Interface edits in a nanobody designed against a RelE/StbE toxin

The target was a RelE/StbE family mRNA interferase, the toxin of a type II toxin-antitoxin system from candidate-phylum bacteria. Its binding site was made mostly of loops and strands, mixing aromatic and other nonpolar side chains with charged ones.

Target sequence: MIKVTYNKSFLKSLKKLPPAIQKKTAVLLETLQGNPFHPLLHTKKLSGPLAGFLSFRVTRDYRVVFRFLDPETIQLITAANRKDIYR

Starting nanobody (VHH, 119 residues): QVKLQESGGGLVQPGGSLRLSCASSVPLDSLYVMGWYRQAPGKQRELVAGIYIDDYKLYADSVKGRFTISRDDAKNTVFLQMNSLTTEDTAVYYCNARQFRGSKKLQYWGQGTQVTVSS

Co-folded model of the target and the binder:
Amino acid sequence: MIKVTYNKSFLKSLKKLPPAIQKKTAVLLETLQGNPFHPLLHTKKLSGPLAGFLSFRVTRDYRVVFRFLDPETIQLITAANRKDIYR
Amino acid sequence: QVKLQESGGGLVQPGGSLRLSCASSVPLDSLYVMGWYRQAPGKQRELVAGIYIDDYKLYADSVKGRFTISRDDAKNTVFLQMNSLTTEDTAVYYCNARQFRGSKKLQYWGQGTQVTVSS
């Protein structure tokens, strides 16, 4: 399985979101560990100021931003409404 | 199943440059990451550089600023441009690719190409 890492900053970002989004994110993190490019995640390379990062979709409006630290290790960066991921 | 063919190794003087190539038998967008590892005599194999499906790139600290990984999707080929070489870069360089098949991770290696940096 892919190793997933995160720090307090990611946890704080997640805790600000609606409880339903927090719960769905937790379920999708299991899918991420199995295959970061699983179709259910709709994994996407970000552009512009976030070039070099990826995101996966939690719902229509919510995303988790992440990056690879090595071929089999992911760092979660932030969970946010899609309107806010480019701030 | 995936075959990787390396080329471009050889003997070079310190301060010189080499460009390694790794041709894949499959389209690069079917591989979530390709990269280069190296193994010097008496040392463990170590990551040198990686490039992911969305052009996200990783480098070992020892090669940052000197090595550049790139890809040409039309040729199914990944390149490693190695500049400012030192004797510490002497190693066998291996191309590596990783692929998902369902929940399984599959890993493929090339045969290795020798890079020797010597006066």
């Amino acid at each position: 399985m892919i190793k997933v890492t995160y720090n307090k900053s990611f946890l704080k970002s997640l805790k600000k979101l609606p409880p339903a989004i927090q719960k769905k994110t937790a379920v999708l993190l299991e899918t991420l560990q199995g295959n970061p490019f699983h179709p259910l995640l709709h994994t996407k390379k970000l552009s512009g100021p976030l070039a070099g990062f990826l995101s996966f979709r939690v719902t229509r409006d919510y995303r988790v931003v992440f990056r690879f630290l090595d071929p089999e290790t992911i760092q979660l960066i932030t969970a946010a409404n899609r309107k806010d991921i480019y701030r | 199943q995936v075959k990787l063919q390396e080329s471009g190794g050889g003997l070079v003087q310190p301060g010189g440059s080499l460009r390694l190539s790794c041709a894949s038998s499959v389209p690069l967008d079917s591989l979530y990451v390709m990269g280069w590892y190296r193994q010097a005599p008496g040392k463990q194999r170590e990551l040198v550089a990686g490039i992911y499906i969305d052009d996200y790139k990783l480098y070992a600290d020892s090669v940052k600023g000197r090595f550049t990984i790139s890809r040409d999707d039309a040729k199914n080929t990944v390149f490693l441009q190695m500049n400012s070489l030192t004797t510490e870069d002497t190693a066998v360089y291996y191309c590596n690719a990783r692929q998902f098949r369902g929940s399984k991770k599959l890993q493929y290696w090339g045969q290795g190409t020798q890079v020797t940096v010597s006066s």

All structures and binding effects described here came from computation, not experiment. Numbering is sequential along each chain, and residues belong to the binder unless assigned to the target.

Initially, Y32 in CDR1 lay against target F37 and F68 and hydrogen-bonded to the backbone of target P71. In CDR2, Y52, I53, Y56 and L58 together covered target F37, F68, D70 and P71. In CDR3, F100 met target I2, while R98 and K105 formed salt bridges with target E72. Each mutant was made from, and compared with, the best design so far, called the reference.

(1) Next to the starting design, D54A+D55G was predicted to bind better and became the reference. Both CDR2 aspartates had only grazed the target. A54 rested on target G52 and L54 and made a backbone-to-backbone hydrogen bond with the former, while G55 had no stable contact. Elsewhere, D29 gained a salt bridge with target K45, and Y56 and L58 lost packing. Removing two charges may have let the loop settle closer, although the edits' contributions were not separated.

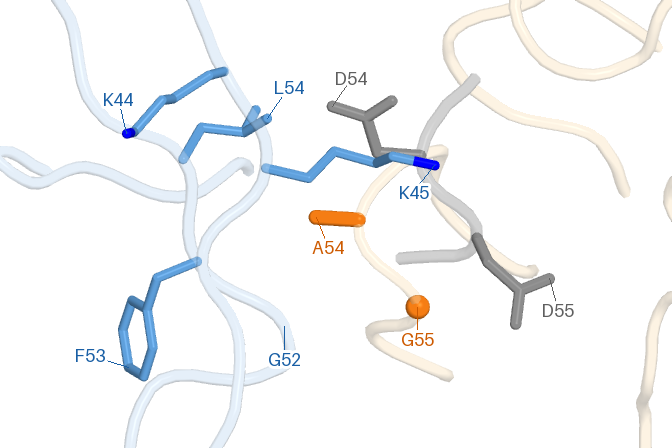
D54A+D55G near target K45, G52 and L54, with old side chains gray, new ones orange and target residues blue. Only one of the repeated predictions is pictured each time, with dashes for its possible hydrogen bonds; the description keeps to bonds found in a majority of the models.

(2) After S103R, the binder showed a large loss of predicted affinity. S103 in CDR3 had only brushed target G34, and the mutant could not be placed reliably. A long, charged side chain may have been hard to accommodate there.

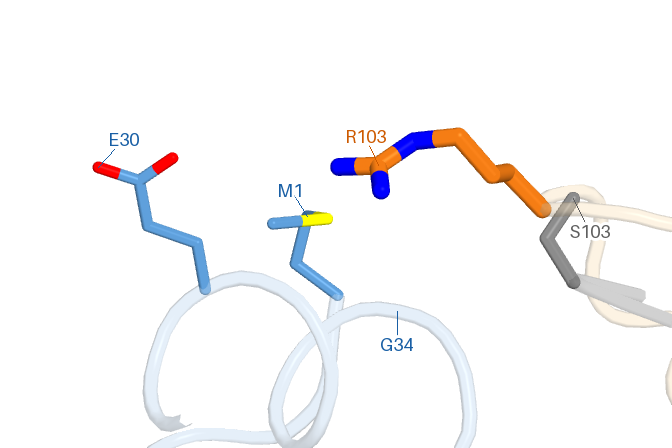
S103R near target M1, E30 and G34.

(3) The G102H mutant was dropped, its modelled binding being far worse. The backbone of G102 had hydrogen-bonded to target N35, and no dependable complex emerged with histidine. Glycine permits backbone angles that other residues disfavour, which this part of CDR3 may have needed.

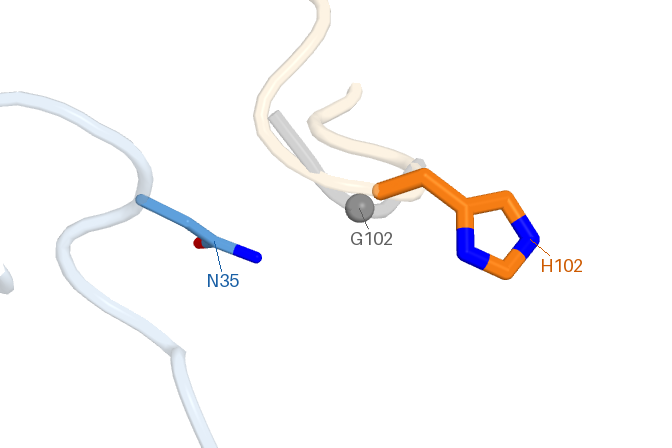
G102H laid onto the earlier pose, beside target N35.

(4) Compared with the reference, A54D+K105V was predicted to bind far worse. It restored a charge where alanine had packed on target G52 and L54, and removed the lysine paired with target E72. Either edit could have been costly, and the new contacts remained uncertain.

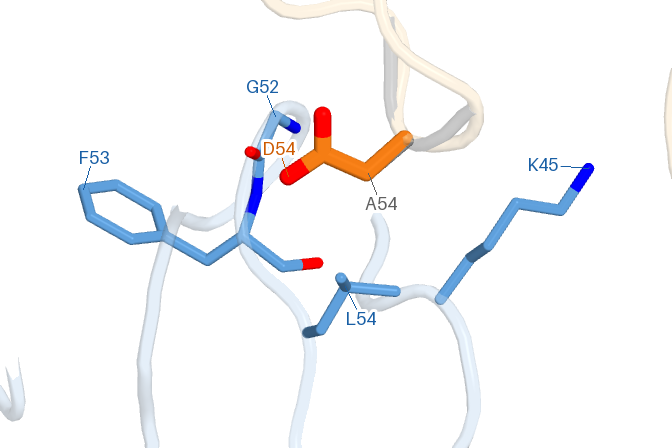
A54D laid onto the earlier pose, near target K45, G52 and L54.

(5) After Y32F+S103Y, computed affinity fell sharply. Phenylalanine lacked the hydroxyl with which Y32 could bond to the backbone of target P71, while tyrosine added bulk near target G34. Without a trustworthy structure, the loss could not be apportioned.

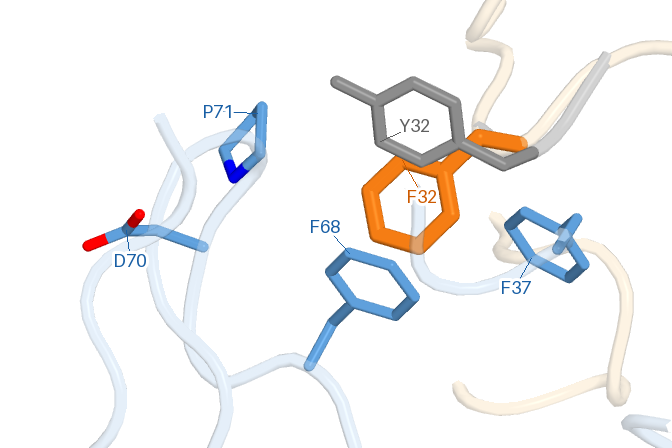
Y32F superposed on the earlier pose, near target F37, F68 and P71.

(6) The I53M mutant was discarded for far weaker predicted binding. I53 in CDR2 had rested on target F37 and L54, whereas the mutant's placement was unresolved. Since methionine is also nonpolar, isoleucine's compact, branched shape probably mattered.

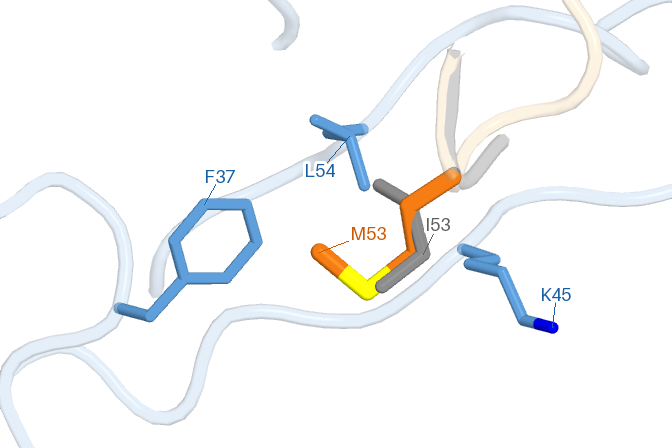
I53M laid onto the earlier pose, near target F37, K45 and L54.

(7) Against the reference, Y56L+G102T bound far worse in the prediction. Y56 had only skimmed target G52, R67 and F68, while G102 had bonded to target N35. No reliable arrangement emerged. Given G102H, losing the glycine was a plausible cause, though not an isolated one.

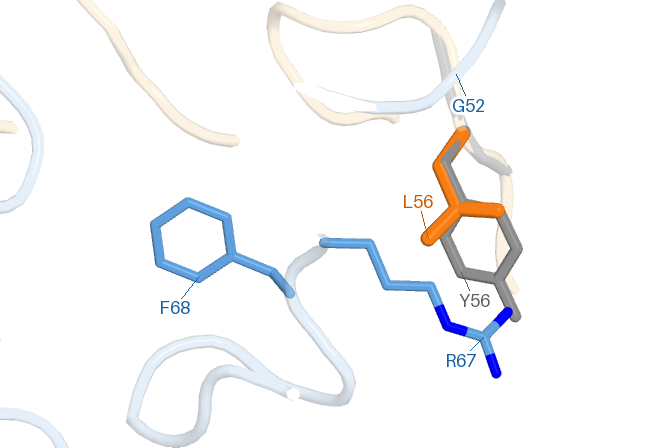
Y56L superposed on the earlier pose, near target G52, R67 and F68.

(8) Y32L+Y52K brought a large loss of expected affinity. It removed two aromatic rings that together had covered target F37, F68, D70 and P71, and left the binding geometry uncertain. Lysine might in principle have paired with target D70, but no such compensation was evident.

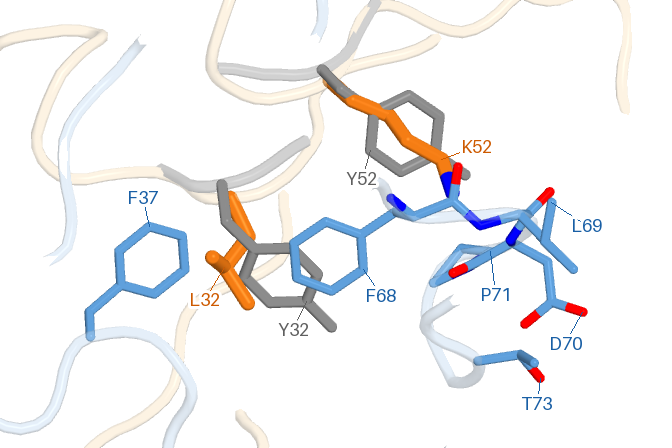
Y32L+Y52K laid onto the earlier pose, near target F37, F68, D70 and P71.

(9) The Y56W+F100A mutant was set aside, with far poorer computed binding. F100 had spanned target I2, N35, P36 and F37, a surface too broad for alanine, while tryptophan enlarged a marginal contact. Either lost packing or added bulk could explain why no credible complex was found.

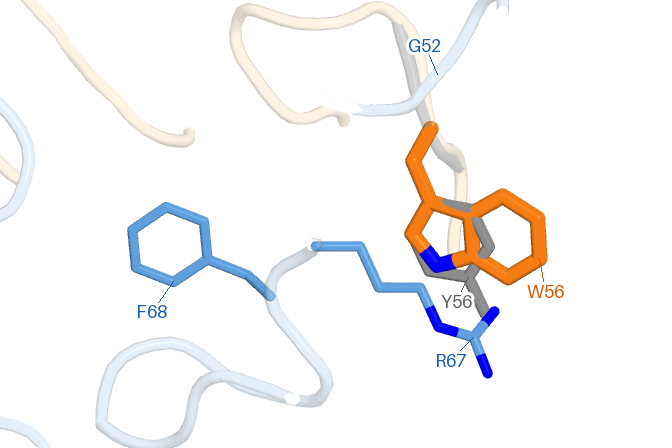
Y56W laid onto the earlier pose, near target G52, R67 and F68.

(10) Relative to the reference, G102Y was predicted to bind far worse. The mutant had no well-defined placement, so the fate of the bond to target N35 was unknown. The result strengthened the inference that this position had little tolerance for a side chain.

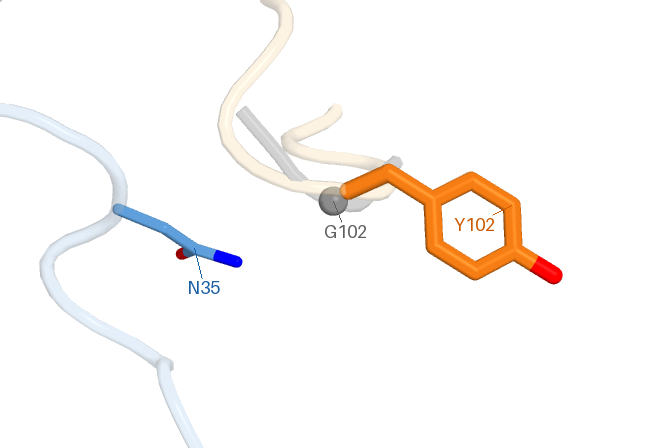
G102Y superposed on the earlier pose, beside target N35.

(11) After Y56T, the binder gained predicted affinity and became the reference. Tyrosine's glancing contacts with target G52, R67 and F68 gave way to a hydrogen bond to the backbone of target G52. A short polar side chain apparently suited this edge better than a loosely engaged ring.

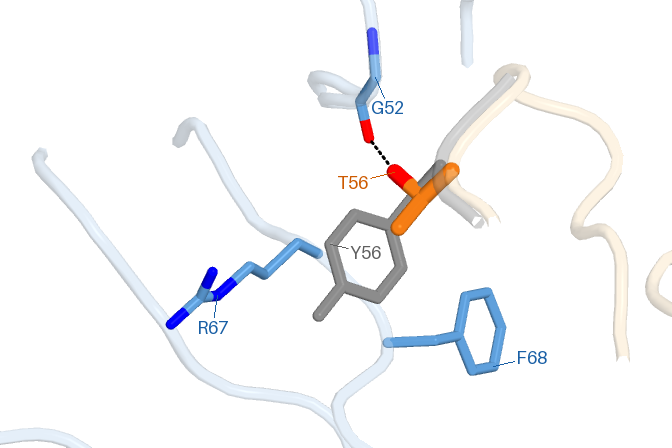
Y56T near target G52, R67 and F68.

(12) The Y52F+K57T mutant was kept as the new reference, with far better modelled binding. F52 covered target F68, D70 and P71 as tyrosine had, and position 57 made no lasting contact before or after. L58 regained target D70, and T56 exchanged its hydrogen bond for packing on target G52. Shedding a hydroxyl may have eased burial of the ring, or threonine may have steadied CDR2, but the contacts did not explain so large a gain.

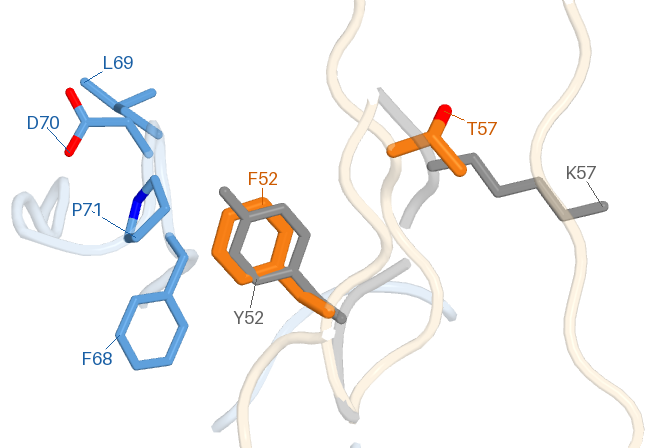
Y52F+K57T with target F68, L69, D70 and P71.

(13) Next to this reference, Y32N+S103G was expected to bind far worse. Asparagine was probably too small to replace the ring lying on target F37, F68 and P71, and glycine may have loosened CDR3 near target G34. The modelled complex was too uncertain to distinguish these effects.

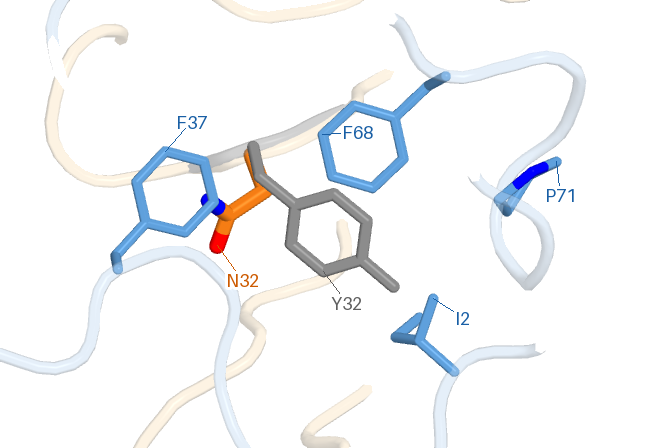
Y32N laid onto the earlier pose, near target I2, F37, F68 and P71.

(14) After A54L+K105L, predicted affinity was about unchanged, and the reference was retained. Leucine at 54 gave up alanine's contacts with target G52 and L54 for packing on target F37, T43, K44 and K45. L105 touched target E72 without a salt bridge, and several other contacts shifted. New packing may have offset the lost polar bonds.

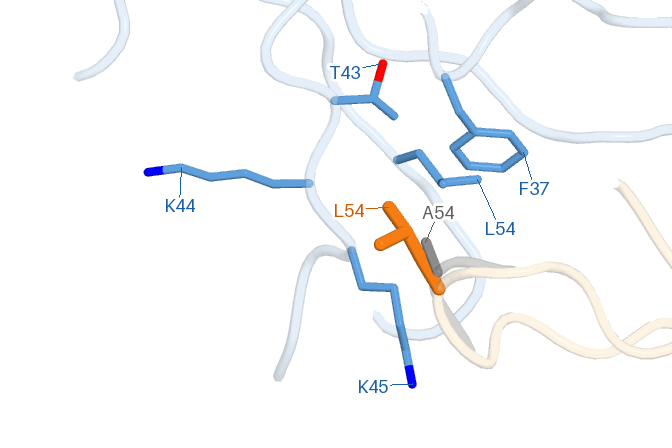
A54L near target F37, T43, K44 and K45, with the old binder laid onto the new pose.

(15) The R98K+F100L mutant was dropped for far weaker computed binding. K98 kept the salt bridge with target E72 but lost arginine's packing on target P71. L100 retained target N35 while losing target I2, P36 and F37, and Y32 no longer packed on target F68 and P71. Preserving charge and nonpolar character seemed insufficient without the original shapes.

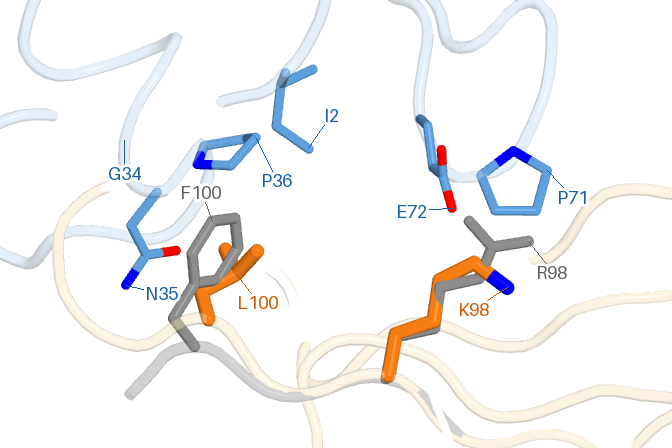
R98K+F100L near target I2, N35, P71 and E72, with the old binder laid onto the new pose.

(16) Compared with the reference, F100Y was predicted to bind worse. The ring still lay on target N35, P36 and F37 but lost target I2, suggesting that a hydroxyl fitted poorly on this largely nonpolar patch.

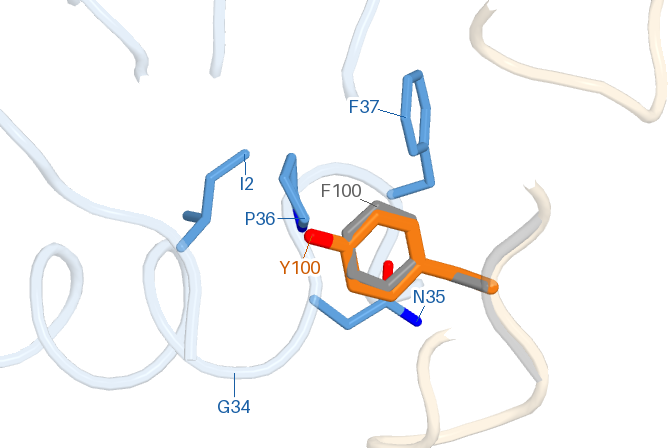
F100Y near target I2, N35, P36 and F37.

(17) After Y32F alone, modelled affinity fell. Packing on target F37, F68 and P71 persisted, but the hydrogen bond to the backbone of target P71 disappeared. Here the hydroxyl had a partner and appeared to contribute beyond the ring itself.

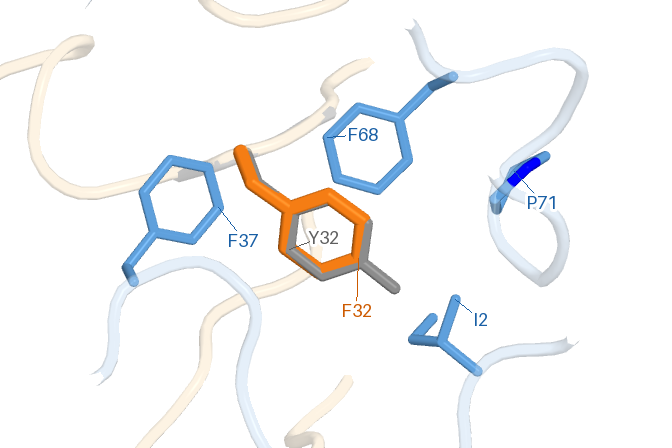
Y32F near target I2, F37, F68 and P71.

(18) The A54E mutant was not kept, as its predicted binding was worse. Glutamate packed on target G52, F53 and L54 and bonded to the backbone of target F68, but the backbone bond to target G52 was lost. The cost of partly burying a carboxylate may have outweighed the new contacts, consistent with the poorer designs carrying aspartate here.

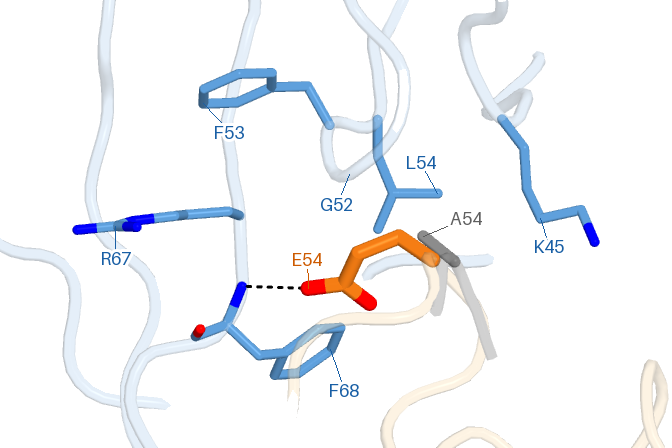
A54E near target G52, F53, L54 and F68.

The best design overall was mutant 12, which carried Y52F+D54A+D55G+Y56T+K57T, all in CDR2. It was predicted to bind far better than the start, and its interface was modelled with confidence.

Final sequence: QVKLQESGGGLVQPGGSLRLSCASSVPLDSLYVMGWYRQAPGKQRELVAGIFIAGTTLYADSVKGRFTISRDDAKNTVFLQMNSLTTEDTAVYYCNARQFRGSKKLQYWGQGTQVTVSS

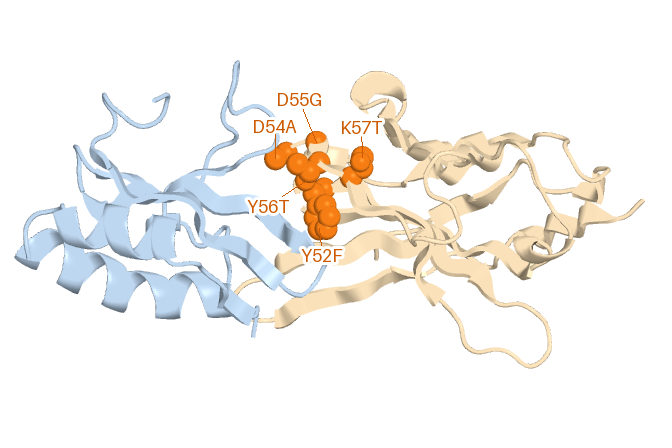
The final complex, with the target pale blue, the binder pale orange and side chains differing from the start as orange spheres.

Taken together, the predictions favoured three aromatic rings on this target. Tyrosine at 32 covered target F37, F68 and P71 and supplied a hydrogen bond, while phenylalanine at 100 reached target I2, N35, P36 and F37. Phenylalanine at 52 lay over target F68, D70 and P71, although its benefit was seen only together with T57. Around these rings, the preferred residues were a branched isoleucine at 53, small uncharged ones at 54 to 56, and glycine at 102 for the backbone bond to target N35. R98 and K105 complemented target E72, although leucines at 54 and 105 together were tolerated. The predictions disfavoured acidic residues at 54, replacement of G102, bulky residues at 103, and even conservative exchanges at 32, 53 and 100.